# Side-chain swaps in a minibinder against a bacterial DinB superfamily protein

The target is a bacterial DinB superfamily protein.

Target sequence: MLDLPPPTADTPTLDDLIEAIDRLDPGTVPAWGKLNAASMLEHCARFVDLYLGRLTVSRPVRIMARLLGPLFLKRVLAKSPTATPRNLRTLGEIQVSPSAAAAFEPAAERLRSGLFELKGLSGVCRHVLYGQVEAETLKALVRHHTAHHFHQFGLL

Starting minibinder sequence: PLSEEERERRLKRRRKRLMVRVAAAVLAALRRRQRSSGGRTPEETRRIRRAIRAIRAFLAALLSSDDDDDAYYYFFYMIANLP

Folding the sequences together gives this model.
């Protein structure tokens, strides 16, 4: 079972993140990277869907995540989601995978709905990549990921 | 005896080598799937292509990075782009 430390104190709650969606404007420009507001929302929603078991990845990618995740997720949660490593900003420009088809309102609603559903989880859950995990661990990882991108867009 | 700084540096290099080997193996497996014929939908083909592009970029970042802590964050954020 994957056992991770709690997230940093400044990591927003799921409710904080749901509320923050309403402050995002479709024309908001990120502080770095090549995502636009709609593609950022779609990206975050896909991360939530992956953690809810609604999205699949190819087997080689799943194996990589299973092997690397336990080594590194503890270190991810130990740092603030708003701390922006210098290398990550540079890599974000290289790794932008814009969703040309992303529409702002459907993406916002998808993310809001996913975060709300995640909030309702309790007990031990099955993660497609990491096996059995506490619901609070799933929530912590999503909170960190979503907060990082919301910070990227000035929402935090 | 090695200093704490030198010991930590050796551990970082070992972790980086592991990450590179894992990423390279994943890339090889994805390329094998891409080359195999038959049975794949257009959606599956696009998914494999996107995964290959993402793993190649991740591997390039690992090989160009001097600080493997940043690579940990890159992996975490990249996984959401791989579906």
């Amino acid at each position: 079972m994957l056992d991770l430390p709690p997230p940093t104190a400044d990591t927003p709650t799921l409710d904080d993140l749901i509320e923050a969606i309403d402050r995002l404007d479709p024309g908001t420009v990120p502080a770095w990277g090549k995502l636009n507001a709609a593609s950022m929302l779609e990206h975050c929603a896909r991360f939530v869907d992956l953690y809810l078991g609604r999205l699949t990845v190819s087997r080689p990618v799943r194996i990589m995540a299973r092997l690397l995740g336990p080594l590194f997720l503890k270190r991810v949660l130990a740092k603030s989601p708003t701390a922006t490593p210098r290398n990550l900003r540079t890599l974000g420009e290289i790794q932008v995978s814009p969703s040309a088809a992303a529409a702002f309102e459907p993406a916002a609603e998808r993310l809001r709905s996913g975060l709300f559903e995640l909030k309702g989880l309790s007990g031990v859950c099955r993660h497609v990549l990491y096996g059995q995990v506490e619901a609070e661990t799933l929530k912590a990882l999503v909170r960190h990921h979503t907060a990082h991108h919301f910070h990227q867009f000035g929402l935090l | 005896p090695l200093s704490e700084e030198e010991r930590e540096r050796r551990l970082k290099r070992r972790r980086k080598r592991l990450m590179v080997r894992v990423a390279a193996a994943v890339l090889a497996a994805l390329r094998r799937r891409q080359r195999s014929s038959g049975g794949r939908t257009p959606e599956e083909t696009r998914r494999i292509r996107r995964a290959i592009r993402a793993i190649r970029a991740f591997l390039a970042a690992l090989l160009s990075s001097d600080d493997d802590d940043d690579a940990y964050y890159y992996f975490f954020y990249m996984i959401a782009n791989l579906p």

All structures and binding effects described here are computed predictions, not experimental measurements.

Step 1. Swapping Tyr72 to Pro and Asn81 to Ser, both in binder helix 3, is predicted to be deleterious. Ser81 gains a hydrogen bond to target His43, but Pro72 loses the tyrosine's packing against target Phe72 and Arg75, and the binder shifts. That loss may outweigh the new bond. The starting design remains the incumbent.

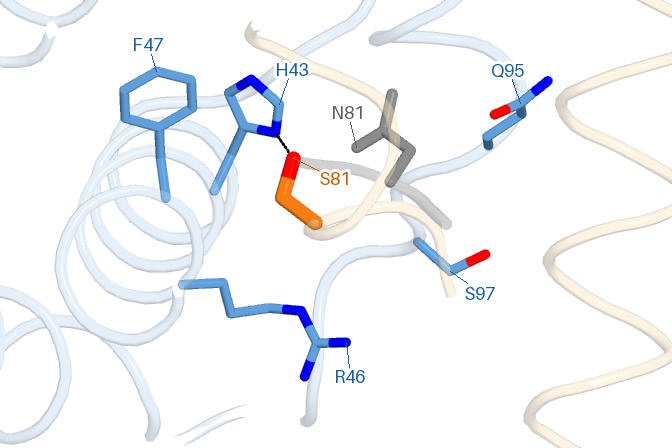
Asn81 to Ser near target His43, Gln95 and Ser97, with the old side chain gray, the new one orange and target residues blue. Each close-up shows one of several predicted models, with close polar atoms joined by dashes; the text counts only contacts that most of the models share.

Step 2. With Arg33 to Gln in helix 1 and Pro83 to Val at the C-terminus, predicted affinity rises. Gln33 still rests on target Pro60. Val83 keeps the backbone hydrogen bond to target Arg46 and extends its packing from target Leu55 to Leu50 and Arg46, suggesting that a branched side chain covers this patch better. Both swaps are kept.

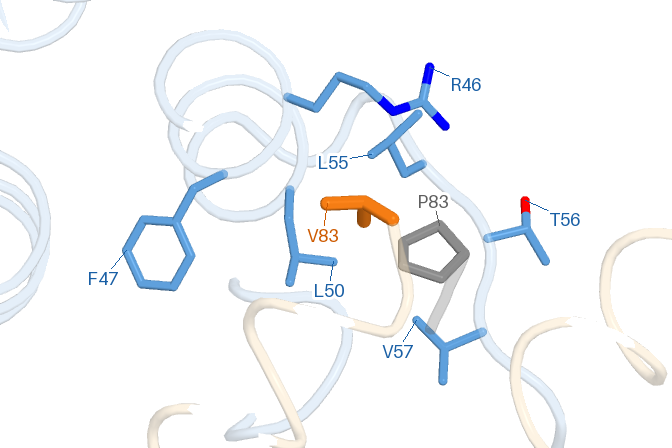
Pro83 to Val beside target Arg46, Leu50 and Leu55.

Step 3. The variant with Met19 to Phe in helix 1 and Ala80 to Met in helix 3 underperforms in silico and is dropped. The larger side chains add contacts with target Leu71 and His43, respectively. However, binder Phe75 leaves target Leu68 and binder Phe76 leaves target Leu141, so the added bulk may unseat neighboring residues.

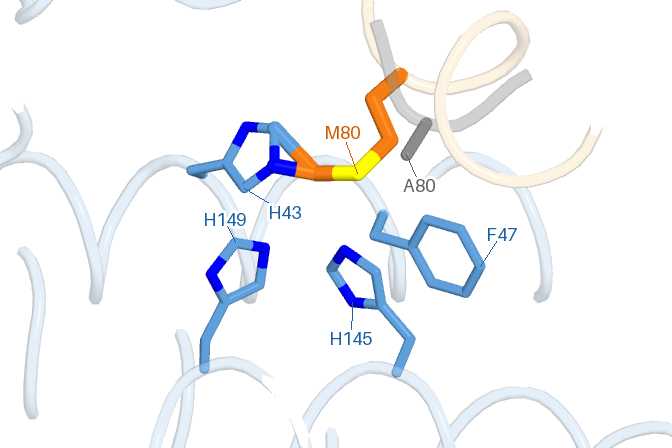
Ala80 to Met beside target His43, Phe47 and His145.

Step 4. Tyr73 to His and Asn81 to Ser, both in helix 3, are predicted to be beneficial together and enter the incumbent. His73 retains target Lys79 and Pro85 while exchanging Thr84 for Val76, and binder Tyr77 gains a hydrogen bond to target His144. Ser81 only grazes the target, which hints at a larger role for His73, though neither swap is tested alone.

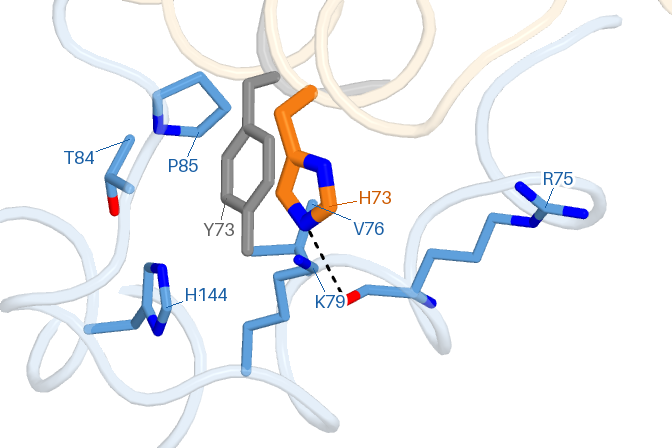
Tyr73 to His among target Val76, Lys79, Thr84 and Pro85.

Step 5. On swapping Phe76 to Glu and Leu82 to Tyr in helix 3, predicted affinity falls sharply. Phe76 fills a pocket lined by target Phe47, Leu73, Val76, Leu141, His144 and His145. Glu76 retains only Phe47 of these, and its hydrogen bonds to target Tyr51 and Tyr130 probably cannot repay the cost of burying a charge. Tyr82 also loosens the contact with target Val61. The incumbent stands.

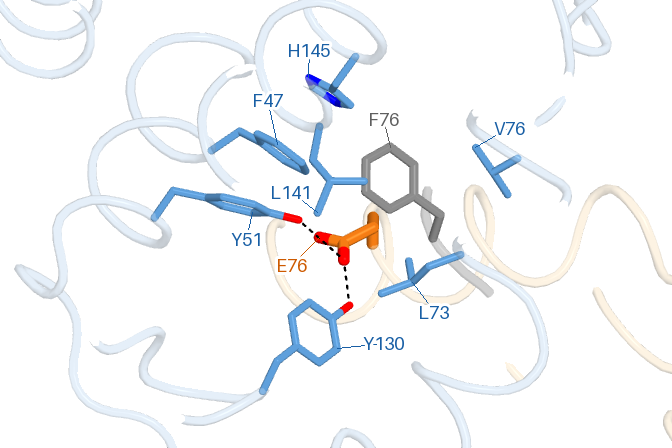
Phe76 to Glu among target Phe47, Tyr51, Tyr130 and Leu141.

Step 6. Arg15 to Glu and Met19 to Glu in helix 1, with Tyr77 to Trp and Ala80 to Ile in helix 3, make the design far less likely to bind, by the model. It cannot be placed reliably and is discarded. Glu19 would bring charge to the nonpolar target residues Leu68 and Phe72, and both enlarged helix 3 residues could crowd target His145, but the cause is unresolved.

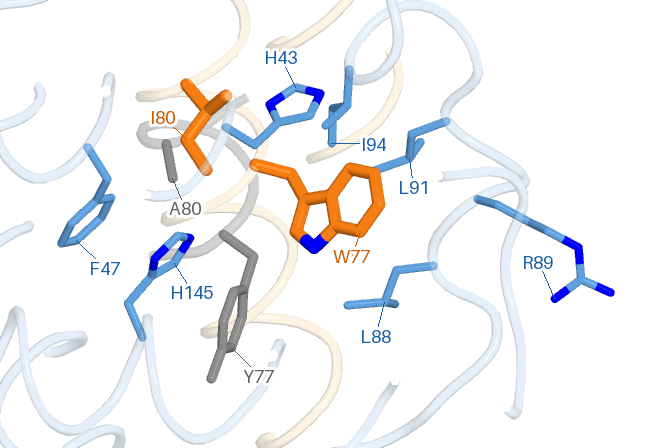
Tyr77 to Trp and Ala80 to Ile with target Phe47, Leu88 and His145.

Step 7. Leu18 to Met in helix 1, paired with Phe76 to Met in helix 3, underperforms the incumbent in silico. Met18 sits more closely against target Leu71, but Met76 no longer reaches target Leu73, Leu141 or His144. A flexible nonpolar chain seems to fill this pocket less well than an aromatic ring. Neither swap is kept.

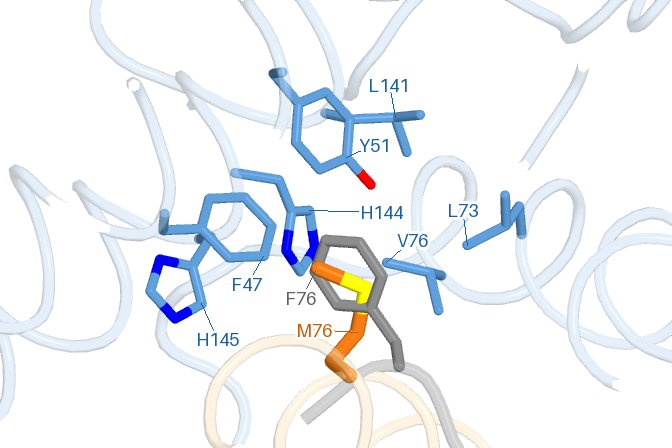
Phe76 to Met among target Phe47, Leu73, Leu141 and His144.

Step 8. Predicted affinity falls with Tyr72 to Pro and Phe75 to Tyr in helix 3. Pro72 makes no lasting contact, and in the shifted complex Tyr75 lies against target Leu91, away from target Met64, Ala65, Leu68 and Gly69. The added hydroxyl may suit that nonpolar patch poorly, although the proline could also drive the shift. The incumbent is unchanged.

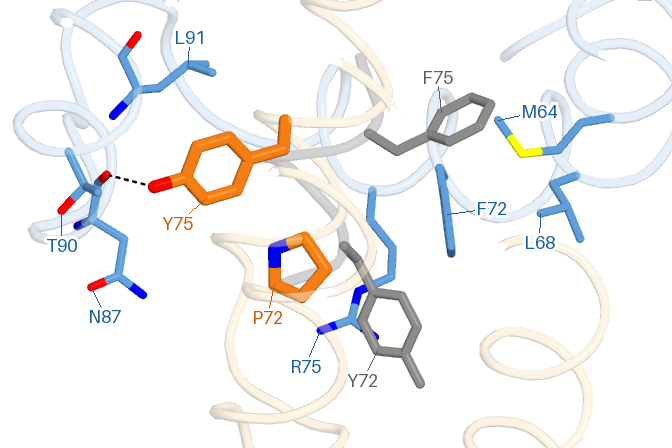
Phe75 to Tyr and Tyr72 to Pro with target Met64, Leu68, Phe72 and Leu91.

Step 9. Val26 to Ile in helix 1 with His73 to Asp in helix 3 is predicted to be strongly deleterious, and the pair is rejected. No dependable binding geometry emerges. In the incumbent, Val26 meets target Pro60 and Met64, while His73 meets target Val76, Lys79 and Pro85. A short, charged aspartate may replace that ring packing poorly, despite the nearby lysine.

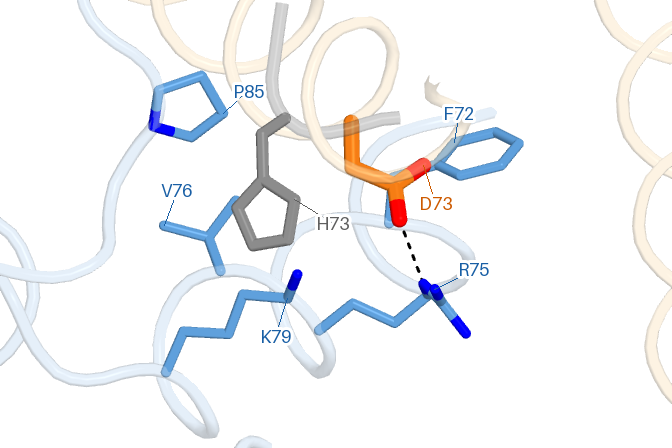
His73 to Asp near target Val76, Lys79 and Pro85.

Step 10. The variant with Ala51 to Glu in helix 2 and Tyr74 to Leu in helix 3 outperforms the incumbent in silico and replaces it. Ala51 scarcely reaches the target, whereas Glu51 lies along target Val57, Ser58 and Val61 and hydrogen-bonds to the serine's backbone and side chain. This loop plausibly suits a carboxylate because it offers hydrogen-bond donors. Leu74 exchanges target Leu88 for Asn87 and Leu91 and may also contribute.

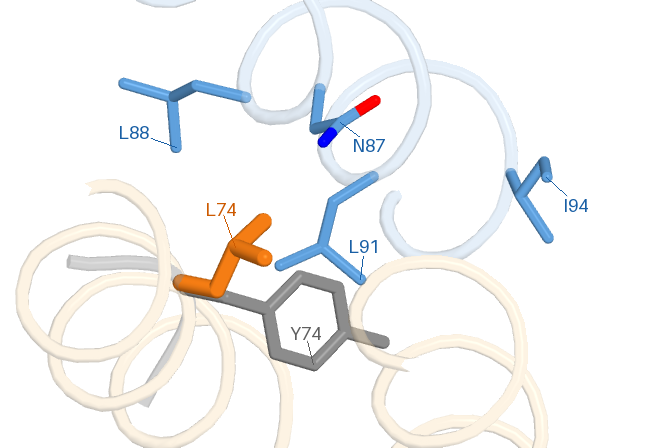
Tyr74 to Leu beside target Asn87, Leu88 and Leu91.

Step 11. After Val26 to Glu in helix 1 and Asp66 to Ser in a binder loop, predicted affinity falls steeply. The model finds no convincing placement, and the incumbent stays. Asp66 only brushes target Arg86, so the likelier cause is the charge introduced where Val26 meets the nonpolar target residues Pro60, Val61 and Met64.

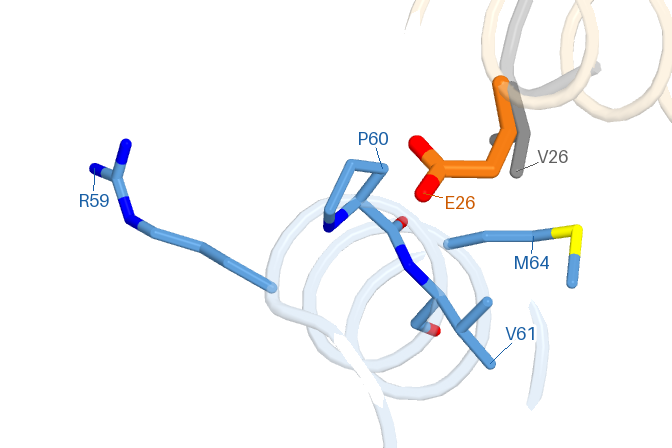
Val26 to Glu, overlaid on the earlier design's pose, near target Pro60, Val61 and Met64.

Step 12. Lys12 to Met and Gln33 to Phe, both in helix 1, are predicted to be roughly neutral and are not adopted. Met12 replaces a like-charge approach to target Arg75 with packing, and Phe33 rests on target Pro60 as the glutamine does. The contacts do not explain why removing the apparent repulsion brings no gain.

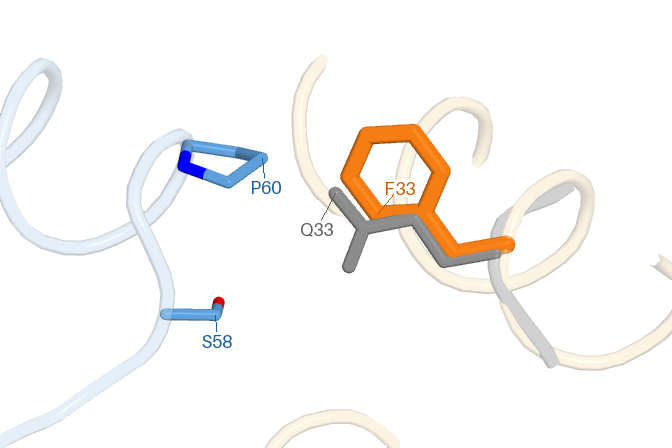
Gln33 to Phe beside target Ser58 and Pro60.

Step 13. Ala29 to Tyr in helix 1, Arg47 to Met and Ala54 to Leu in helix 2, and Tyr72 to Pro in helix 3 make the design more likely to bind, by the model. All four are kept. Tyr29 stays on target Pro60, Met47 spans target Val57 and Ser58, and Leu54 gives up a backbone hydrogen bond to target Gln95. Binder Arg50 no longer approaches the like-charged target Arg46. Unlike in steps 1 and 8, Pro72 holds target Phe72 and Arg75, so its fit appears to depend on context.

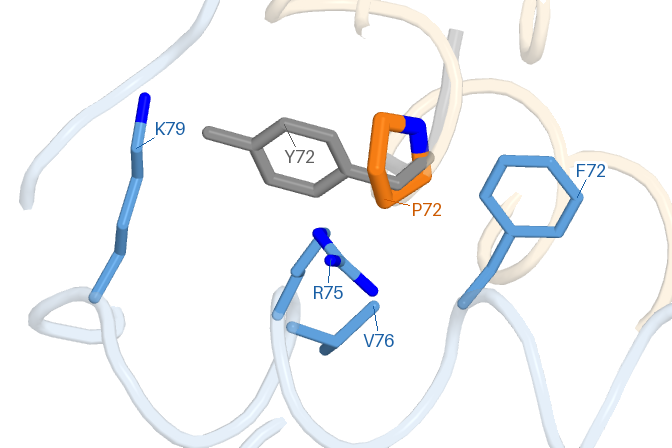
Tyr72 to Pro beside target Phe72 and Arg75.

Step 14. Arg15 to Asn with Val26 to Ile, both in helix 1, underperforms in silico and is set aside. Asn15 escapes the like charge of target Arg75 but also stops packing against it. Ile26 touches the same target residues as valine, while binder Met47 and Leu82 lose target Val57. Either shorter reach or extra bulk could be responsible.

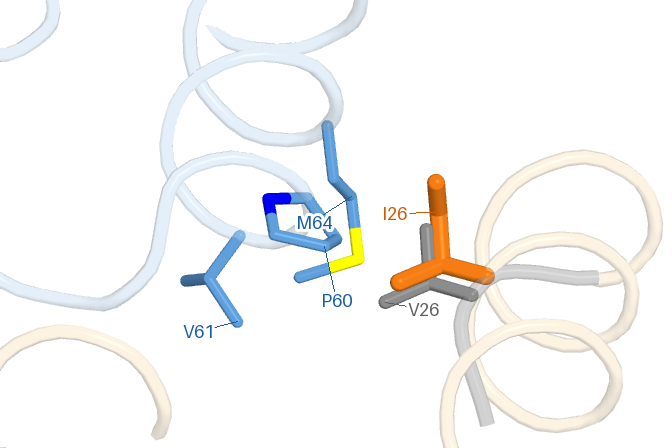
Val26 to Ile near target Pro60, Val61 and Met64.

Step 15. With Val26 to Met in helix 1 and Glu51 to Arg in helix 2, predicted affinity falls far below that of the incumbent, which stays. Met26 adds target Val61, but Arg51 only skims the loop and loses both hydrogen bonds to target Ser58. Arginine's side chain cannot stand in as a hydrogen-bond acceptor, which may explain much of the loss.

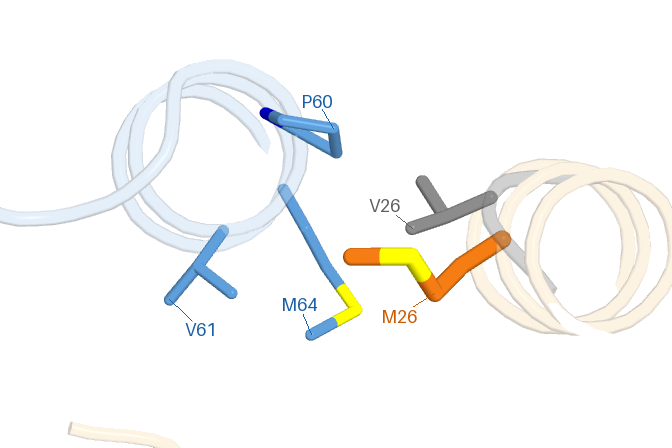
Val26 to Met near target Pro60, Val61 and Met64.

Step 16. Leu18 to Phe and Met19 to Ala, neighbors in helix 1, are predicted to be beneficial and are carried forward. Phe18 settles against target Leu68 and Leu71, which the leucine hardly reaches, and Ala19 touches target Leu68 and Phe72. Binder Ala71 and Phe75 also gain contact with target Phe72. Redistributing the bulk may let both helices sit closer to the target.

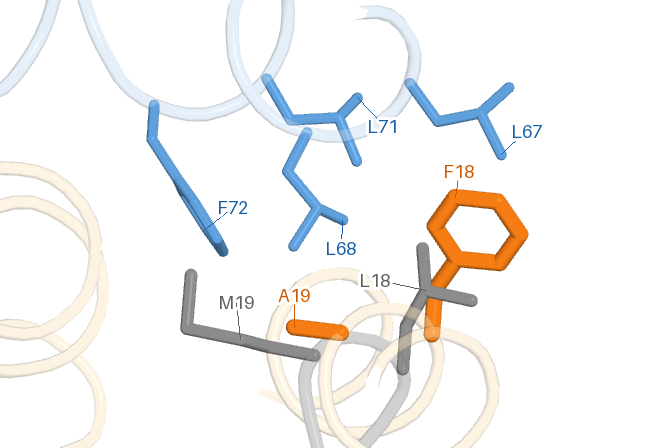
Leu18 to Phe and Met19 to Ala with target Leu67, Leu68, Leu71 and Phe72.

Step 17. Leu54 to Lys in helix 2 and Ser81 to Leu in helix 3 leave the design much less likely to bind, by the model. No reliable complex is obtained, and the incumbent holds. Leu54 has no persistent target contact and Ser81 only grazes target His43 and Val96, so the contacts do not explain a loss this large.

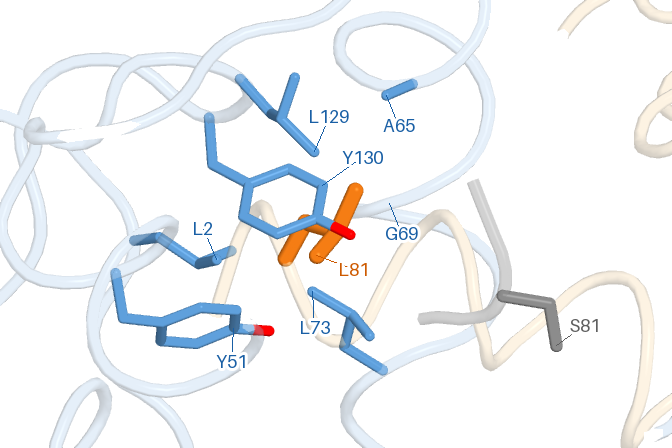
Ser81 to Leu, overlaid on the earlier design's pose, with target Tyr51, Leu73, Leu129 and Tyr130.

Step 18. The variant with Arg15 to Lys and Ala23 to Pro in helix 1 underperforms by a wide margin in silico. It has no well-defined placement and is dropped. Lysine keeps the charge of Arg15, which lies against target Leu71 and Phe72. Ala23 only brushes target Met64, but a proline there could distort the helix, making it the more plausible cause.

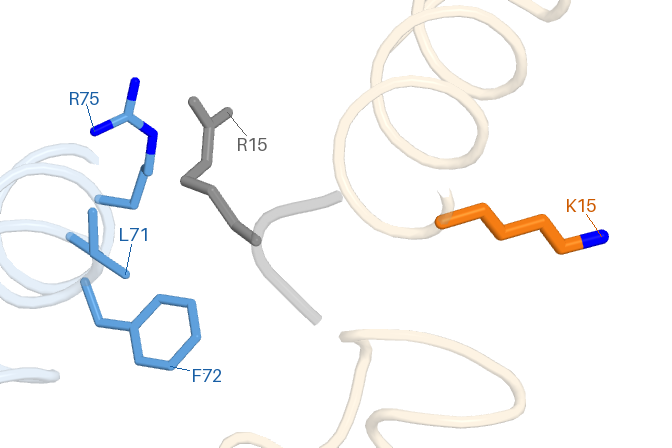
Arg15 to Lys, overlaid on the earlier design's pose, near target Leu71, Phe72 and Arg75.

The best design is the incumbent from step 16, which far outperforms the start in silico and has a confidently predicted interface. It combines the swaps from steps 2, 4, 10, 13 and 16.

Final sequence: PLSEEERERRLKRRRKRFAVRVAAAVLAYLRRQQRSSGGRTPEETRMIRREIRLIRAFLAALLSSDDDDDAPHLFFYMIASLV

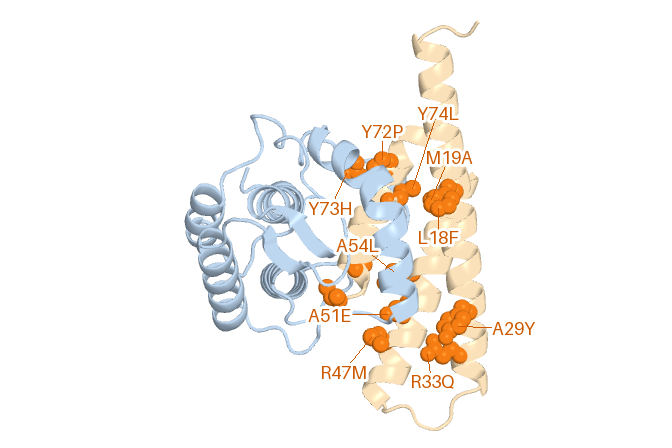
The final complex, with the target pale blue, the binder pale orange and side chains that differ from the start as orange spheres.

The predictions favor a largely nonpolar interface centered on binder helix 3. Position 76 prefers phenylalanine to methionine or glutamate in the pocket around target Phe47, Leu141 and His145, supported by the rings of binder His73, Phe75 and Tyr77 and a small Ala80. On helix 1, a large Phe18 beside a small Ala19, followed by compact Val22 and Val26, covers the target's nonpolar stretch from Pro60 to Phe72. At the edges, binder Glu51 hydrogen-bonds to target Ser58, and binder Val83 covers target Leu50 and Leu55.

The model disfavors designs with acidic residues at binder positions 19, 26, 73 or 76, added bulk at 26, 80 or 81, tyrosine at 75, arginine at 51 or proline at 23. Every variant replacing binder Arg15 also ranks lower, despite that residue's proximity to target Arg75. Because all swaps come in combinations, these preferences for individual positions remain inferences.